Student: What chemical problem does this site on a thioredoxin domain-containing protein from Sphingobacteriales pose for a minibinder?

Tutor: It is mostly loops, mixing aromatic and aliphatic side chains with charges and exposed backbone. A binder has to cover the greasy parts while supplying partners for the polar groups it takes out of water. The structures and binding changes we discuss are computed, not measured.

Student: The target sequence is: MQKTLLIIVLAALCLNFRATAQGQNIIKPLVIGDTIPNGIWKIPLQVINERLGKKTITLNDYHNKKLIILDFWATWCGTCIAKFPHIDSLNRAYQNQVQFILVNTSNRDSDKQKVRAFIGRYIANHQALSVPIIHQKKSFNSYFPCHVLPHYVWVGVDGRIKAITEWTEVNKQNIESLIADLPLNLPVKDW

The starting binder, of 63 residues, is: FRFIVAEAFGDERNSPEVQQFARRMRRIFNIDPDDDDDDVLSRSDYRKFRRYEREFKRRLEQQ

Here is the predicted structure of the unmutated complex.
């Protein structure tokens, strides 16, 4: 009797585990035109260089902006680093309507303290970088596929992905067009 | 990285020769060969990959 009950409980636990594993959704990559799901907006994200000293943010903290630009980078990506002054300048110029967020999900940058030290050295040498920096595991990229850096994902006021681009499209004209909700046919960065 | 190899080699990506090439590239770019999720490449490393890919394909054609 007792051993039979234990077997039934263990079988039920295995069924629950299997159902949970099958219930783990295949994460659907987001493409241009997709609405970012509410669950993704609410994910607690580790952050470095947040203006008020916060250790975590959510994307929903910036939902009031007309445009959010996710800038995927890594400490070992020289082209990414070379663009920081341009990105910081745009973020400051459009701060009322646009939020740039640097996103580091690289496995080679998994040590958050080394990334924090890198950013500290950058700011000391360049005197400013006002953009918050998300540090997350590469599983975050399951929502935002990225294969070659730098990589930019543009999120509009309606919560939809408006563009996925290289750095050459990140400029005043394209930002102002998206703020004005004008149609854009930006070159798509297909990887 | 797995995506980049698939784009370069298509249906041949699973051949033993391409898989050996891909393992060599993972070493060159410091990509963990045992990680299920590949890291990305910088623009400069991607240009190196394209150069190595052309050399590799040339050598296969000479067989």
């Amino acid at each position: 009797m007792q051993k039979t009950l234990l077997i039934i409980v263990l079988a039920a636990l295995c069924l629950n585990f299997r159902a949970t594993a099958q219930g783990q959704n295949i994460i659907k990559p987001l493409v241009i035109g997709d609405t970012i799901p509410n669950g993704i907006w609410k994910i607690p994200l580790q952050v470095i260089n947040e203006r008020l000293g916060k250790k975590t943010i959510t994307l929903n903290d910036y939902h009031n902006k007309k445009l959010i630009i996710l800038d995927f980078w890594a400490t070992w990506c020289g082209t990414c680093i070379a663009k920081f002054p341009h990105i910081d300048s745009l973020n400051r110029a459009y701060q009322n309507q646009v939020q740039f967020i640097l996103v580091n999900t690289s496995n080679r940058d998994s040590d958050k303290q080394k990334v924090r030290a890198f950013i500290g050295r950058y700011i000391a040498n360049h005197q400013a970088l006002s953009v918050p920096i998300i540090h997350q595991k590469k599983s975050f990229n399951s929502y935002f596929p990225c294969h070659v850096l730098p990589h930019y994902v543009w999120v509009g006021v309606d919560g939809r992905i408006k563009a996925i681009t290289e750095w050459t499209e990140v400029n005043k004209q394209n930002i102002e067009s998206l703020i004005a909700d004008l149609p854009l046919n930006l070159p798509v960065k297909d990887w | 990285f797995r995506f980049i190899v698939a784009e370069a080699f298509g249906d041949e990506r699973n051949s033993p020769e391409v898989q050996q090439f891909a393992r060599r590239m993972r070493r060159i770019f410091n990509i963990d060969p045992d990680d299920d999720d590949d890291d990305v490449l910088s623009r400069s490393d991607y240009r190196k990959f394209r150069r190595y890919e052309r050399e590799f394909k040339r050598r296969l054609e000479q067989q």

What happens with Leu41Lys in the binder's loop?

Tutor: It is predicted to be damaging. Leu41 pairs its backbone with that of the target's His147 and Leu149, and the mutant has no reliable bound structure. Lysine has the same backbone groups, so those bonds don't explain the loss; perhaps leucine helps shape the loop.

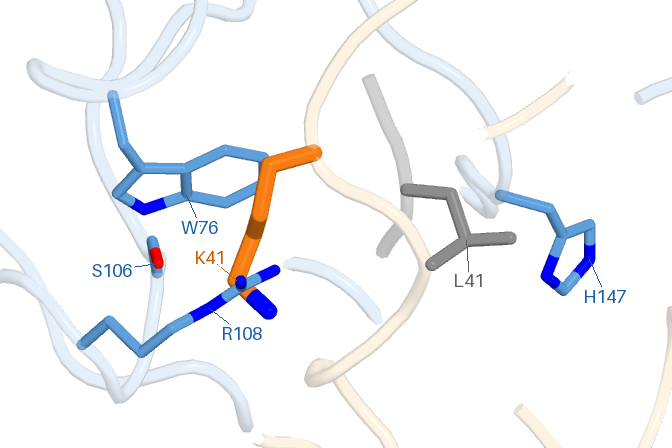
Leu41Lys overlaid on the earlier pose near Trp76 and His147, with the old side chain gray, the new one orange and target residues blue. Throughout, dashed lines are the polar contacts of just the one model drawn; only those that persist from model to model count as bonds in the text.

Student: What about Asn30Tyr, Asp39Thr and Tyr46Val together?

Tutor: The predicted effect is negative. In the starting binder, Asn30 only grazes the target's Arg108, while Tyr46, in the third helix, rests against Val148 and Trp191. Asp39 hydrogen-bonds to Ser106 and the backbone of Asn107 and Arg108, and forms a salt bridge with Arg108. Threonine removes that charge, but any of the changes could account for the uncertain placement.

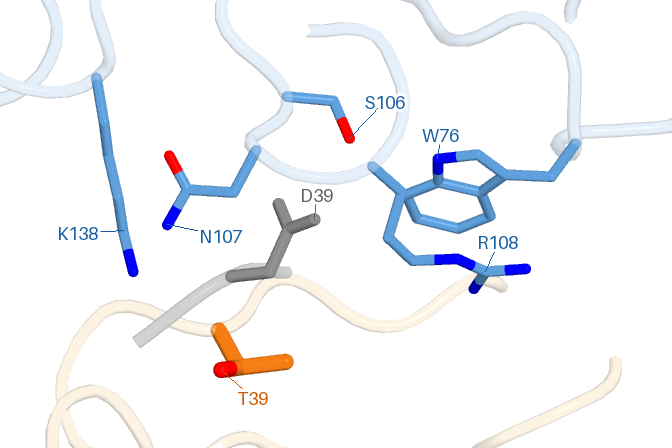
Asp39Thr beside the target's Ser106, Asn107 and Arg108.

Student: And Asp39Tyr alone?

Tutor: That is predicted to be damaging, with no dependable pose. A bulky neutral ring probably cannot replace a carboxylate that accepts hydrogen bonds and balances the target's arginine.

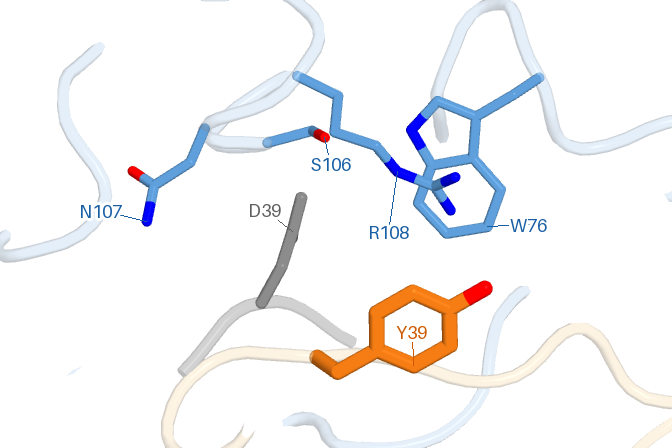
Asp39Tyr with the target's Trp76, Ser106 and Arg108.

Student: How do Asp35Ala, Asp37Trp and Leu41Asp fare?

Tutor: Their predicted effect is negative. The binder's Asp35 and Asp37 both contact the target's Asn107 and Lys138, Asp35 forming a salt bridge with the lysine. The mutant removes those acids and puts a charge in place of leucine. Its binding mode is unclear, so the blame cannot be divided.

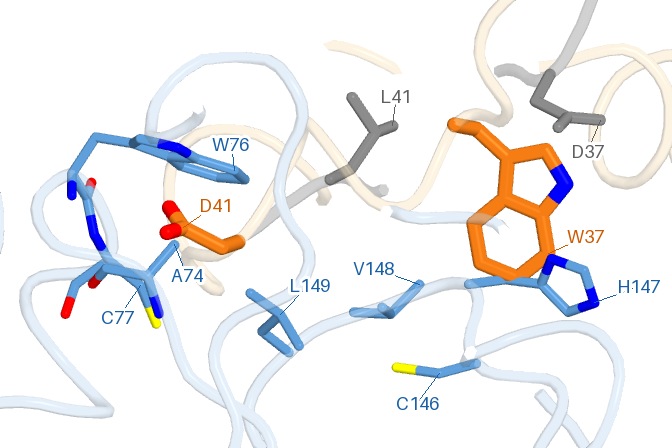
Asp37Trp and Leu41Asp superimposed on the earlier pose, near the target's Trp76, His147 and Leu149.

Student: Suppose we combine Asp39Asn, Leu41Phe and Asp45Ser.

Tutor: The combination is predicted to be damaging, and no convincing complex emerges. Asparagine keeps aspartate's shape without its charge, while phenylalanine is bulkier than leucine; either could matter. Asp45 has no lasting target contact to lose.

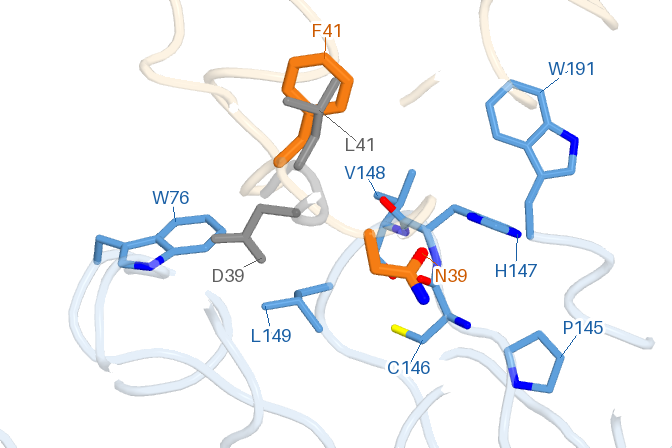
Asp39Asn and Leu41Phe on the earlier pose, with the target's Trp76, His147 and Val148.

Student: What does Val40Pro do?

Tutor: It is predicted to be strongly advantageous, and this mutant becomes the running best. Valine sits against the target's Trp76, Cys146, His147 and Leu149. Proline trades Cys146 for Val148 and keeps the backbone hydrogen bond to Arg108. Nearby, the binder's Asp36 meets Arg108, while Asp37 lets go of Lys138. Proline's ring restricts the backbone, so it may hold the loop in a binding shape while still offering a nonpolar surface.

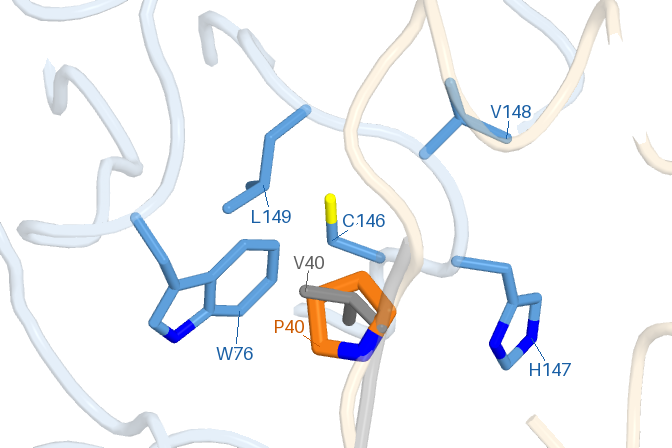
Val40Pro among the target's Trp76, Cys146, His147, Val148 and Leu149.

Student: With Pro40 in place, what about Asn30Thr, Asp39Leu and Leu41Ser?

Tutor: The predicted effect is strongly negative, and the pose becomes unreliable. Leucine at 39 cannot make aspartate's side-chain bonds to the target's Ser106 to Arg108 stretch, and serine removes most of the nonpolar bulk at 41. Both are plausible causes, though neither is isolated.

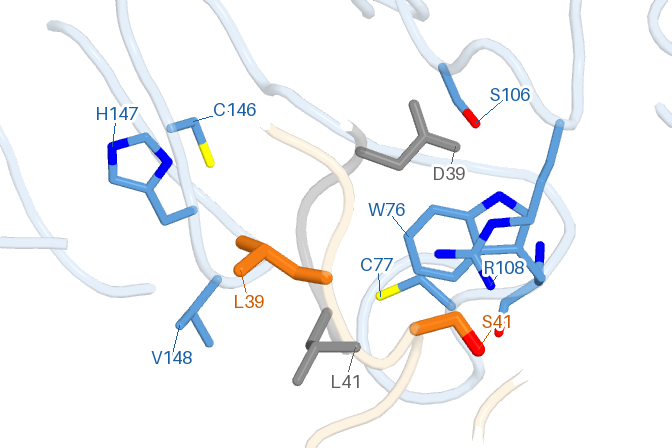
Asp39Leu and Leu41Ser mapped onto the earlier pose, near the target's Ser106, Arg108 and His147.

Student: And Asp36Glu, Asp38Tyr and Leu41Asn?

Tutor: They are predicted to be very damaging. In the running best, Asp36 leans on the target's Arg108 and Asp38 forms a salt bridge with Lys138. Tyrosine cannot keep that charge pair, and asparagine makes position 41 polar. Without a trustworthy structure, their shares remain unknown.

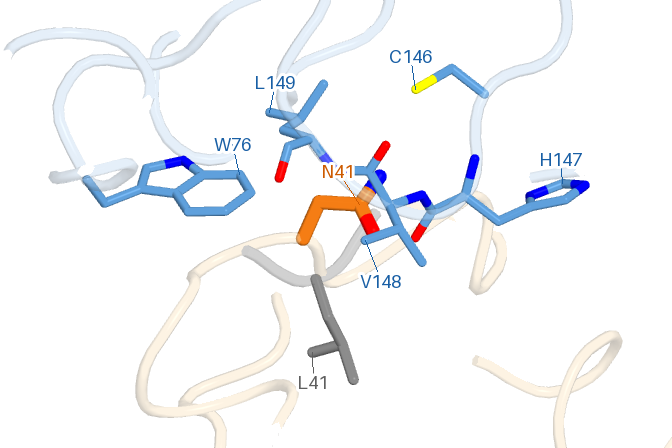
Leu41Asn set on the earlier pose beside the target's Cys146, His147 and Leu149.

Student: What comes of Pro40Phe, Leu41Arg and Arg43Ile?

Tutor: A large negative effect is predicted, with no settled placement. These changes alter both the proline and the residues that pair with the target's backbone. Arg43, at the start of the third helix, bonds to Leu149 that way and also forms a salt bridge with Glu166. Losing proline's restraint may contribute.

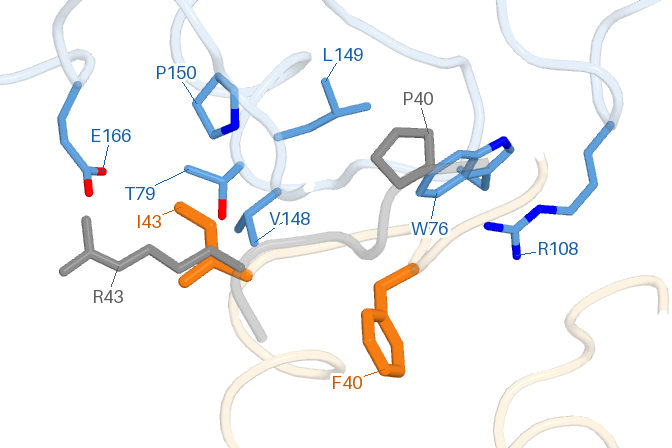
Pro40Phe and Arg43Ile overlaid on the earlier pose, near the target's Trp76, Leu149 and Glu166.

Student: How about Asp39Glu by itself?

Tutor: It is predicted to be tolerated, scoring about level, so the running best stays. Glutamate keeps the hydrogen bonds to the target's Ser106 and Asn107 but loses those to Arg108, along with the salt bridge. The binder's Pro40 and Ser42 slip off Trp76, and Pro40 loses its Arg108 bond, while Arg43 gains Thr79. The longer acid seems to fit, with some rearrangement.

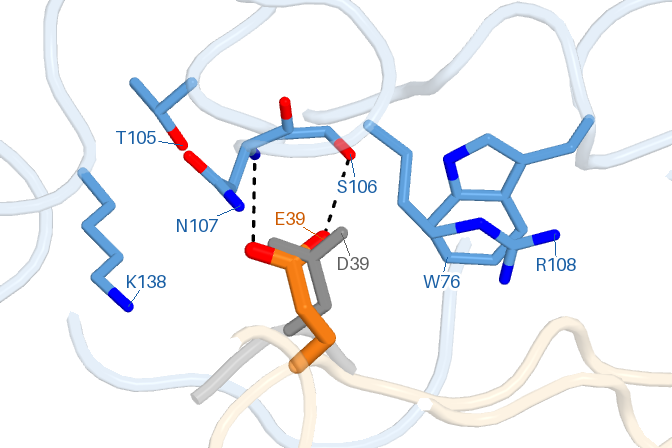
Asp39Glu next to the target's Ser106, Asn107 and Arg108.

Student: What about Phe3Tyr, Asp35Ala and Asp45Glu?

Tutor: This set is predicted to be advantageous, and all of it enters the running best. In the first helix, Tyr3 touches the target's Trp191 as well as His147, which phenylalanine already reaches. Glu45 lies against Trp76 and forms a salt bridge with Arg108, presumably because it is longer than aspartate. Ala35 gives up a backbone bond to Asn107, and Asp36 leaves Arg108. No single change can take the credit.

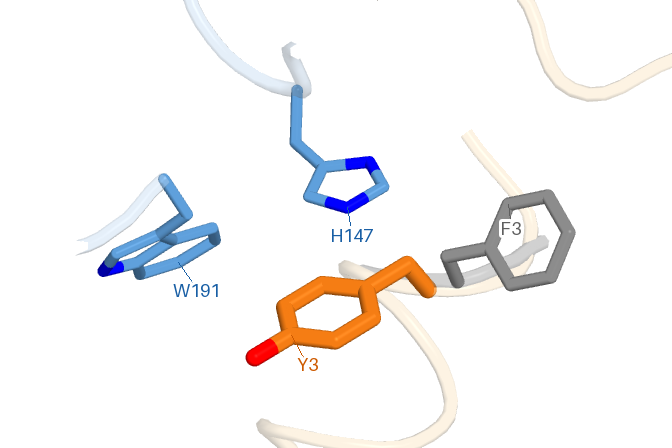
Phe3Tyr with the target's His147 and Trp191.

Student: And Arg43Leu with Tyr46His?

Tutor: The pair is predicted to be tolerated, with essentially no change, and is not carried forward. Leu43 keeps the backbone bond to the target's Leu149, and Arg43 has no Glu166 salt bridge in the running best anyway. The smaller His46 retains Val148 but misses Trp191. Neither original side chain looks indispensable.

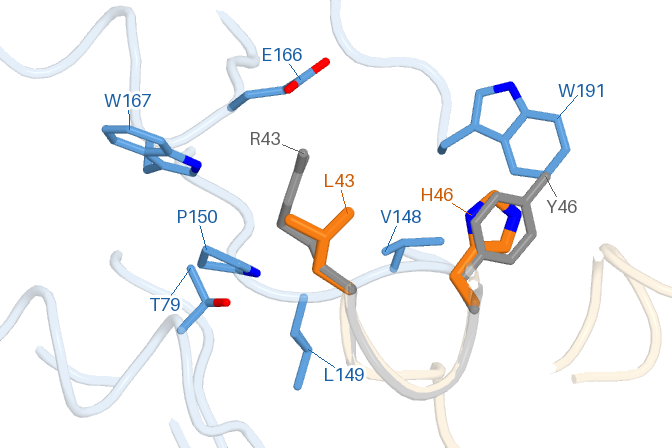
Arg43Leu and Tyr46His near the target's Val148, Leu149 and Trp191.

Student: What happens with Glu7Ala and Ser42Met?

Tutor: The predicted effect is strongly negative, and the binder has no clear position. Glu7, in the first helix, makes no persistent target contact, whereas Ser42 nestles against the target's Trp76 and Cys77. Methionine may be too large there, though Glu7 could matter to the binder's own fold.

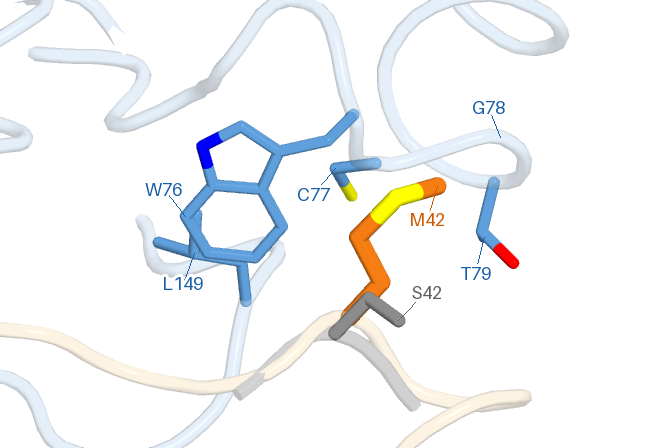
Ser42Met superimposed on the earlier pose by the target's Trp76 and Cys77.

Student: How do Ile4Leu and Phe29Met do?

Tutor: They are predicted to be severely damaging. Ile4 rests on the target's His147, and leucine loses that contact. Phe29, in the second helix, makes a backbone hydrogen bond to Arg108, which Met29 merely brushes. Both changes stay hydrophobic, suggesting that shape matters, perhaps for how the helices sit.

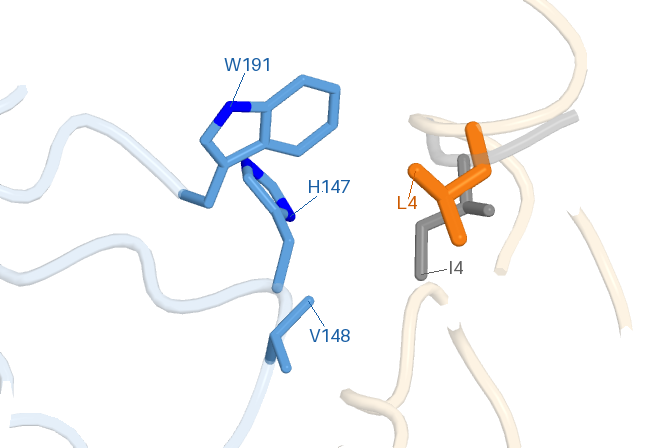
Ile4Leu near the target's His147, Val148 and Trp191.

Student: What if Asp39Glu comes with Arg43Glu?

Tutor: The predicted effect is positive, and both join the running best. Here Glu39 keeps the salt bridge to the target's Arg108, lies against that residue and bonds to its backbone, as well as engaging Ser106 and Asn107. Glu43 holds the backbone bond to Leu149 and adds contact with Pro150, while the binder's Tyr46 loses Trp191. Glu43 also sits near the like-charged Glu166, so the gain is hard to explain by that charge. Asp39Glu alone is neutral on an earlier background, which leaves the credit unassigned.

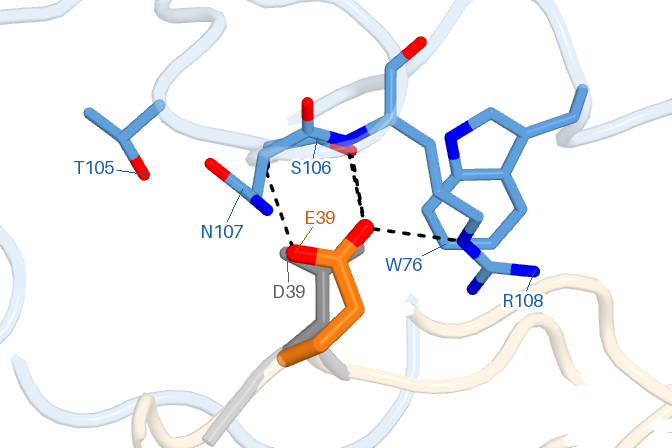
Asp39Glu with the target's Trp76, Ser106, Asn107 and Arg108.

Student: And Leu41Trp with Glu43Ile?

Tutor: That mutant is predicted to be very damaging. Both positions keep their backbone bonds, and Ile43 touches the target's Thr79, Val148 and Trp191 in addition to Pro150. Elsewhere, though, the binder's Ile4 loses His147, and Phe29 and Ile31 lose Arg108. The new side chains may push the rest of the binder out of place, outweighing the added packing.

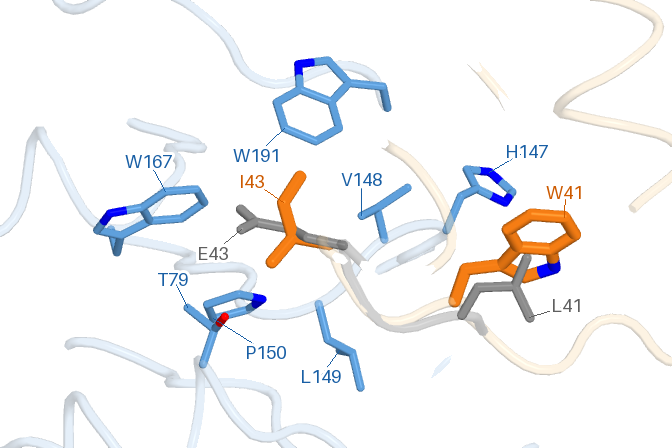
Glu43Ile and Leu41Trp among the target's Thr79, His147, Pro150 and Trp191.

Student: What about Phe29Tyr, Leu41Tyr and Ser42Ile?

Tutor: The predicted effect is large and negative, with no credible pose. Each change adds bulk: at the binder's backbone contact with Arg108, at its pairing with His147 and Leu149, and beside Trp76 and Cys77. Crowding is plausible, but cannot be pinned on one position.

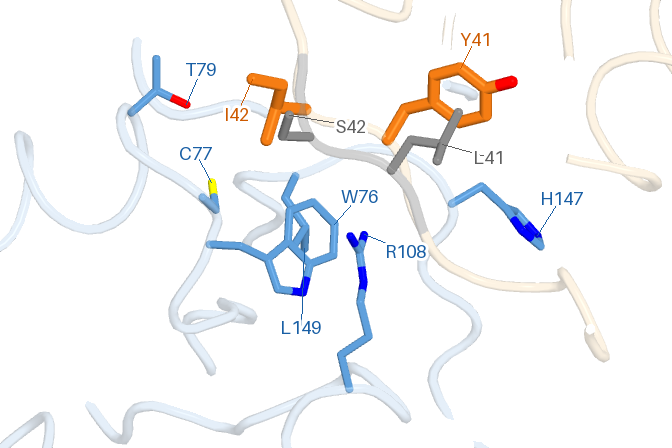
Ser42Ile and Leu41Tyr placed on the earlier pose, near the target's Trp76, Cys77 and His147.

Student: Which design comes out best overall?

Tutor: The one carrying Phe3Tyr, Asp35Ala, Asp39Glu, Val40Pro, Arg43Glu and Asp45Glu. It is predicted to bind far better than the start, with a confidently modelled interface. Its sequence is: FRYIVAEAFGDERNSPEVQQFARRMRRIFNIDPDADDDEPLSESEYRKFRRYEREFKRRLEQQ

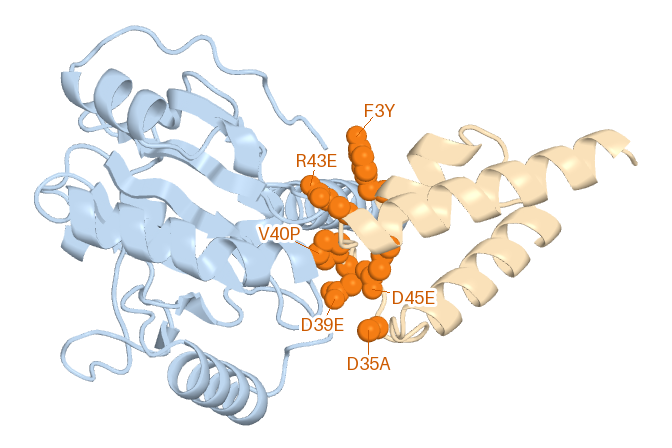
The whole final complex, with the target pale blue, the binder pale orange and side chains that differ from the start as orange spheres.

Student: So what does this target want from a binder?

Tutor: The predictions favor a well-shaped loop whose backbone, at binder positions 41 and 43, pairs with the target's His147 and Leu149. Proline at 40, against Trp76, His147 and Leu149, gives the clearest gain. They also favor an acid at 39 facing Ser106 through Arg108, and the best design adds Glu45 to reach Arg108 and Trp76. It keeps leucine at 41, a small serine at 42, Phe29 beside Arg108, and an aromatic residue at 3 with Ile4 against His147. Positions 43 and 46 appear more flexible.

The predictions discourage neutral residues at 39, extra bulk at 42 and replacing Leu41, although most of that evidence comes from combined changes. They give no support to adding hydrophobic contacts at the cost of the binder's hold on His147 and Arg108.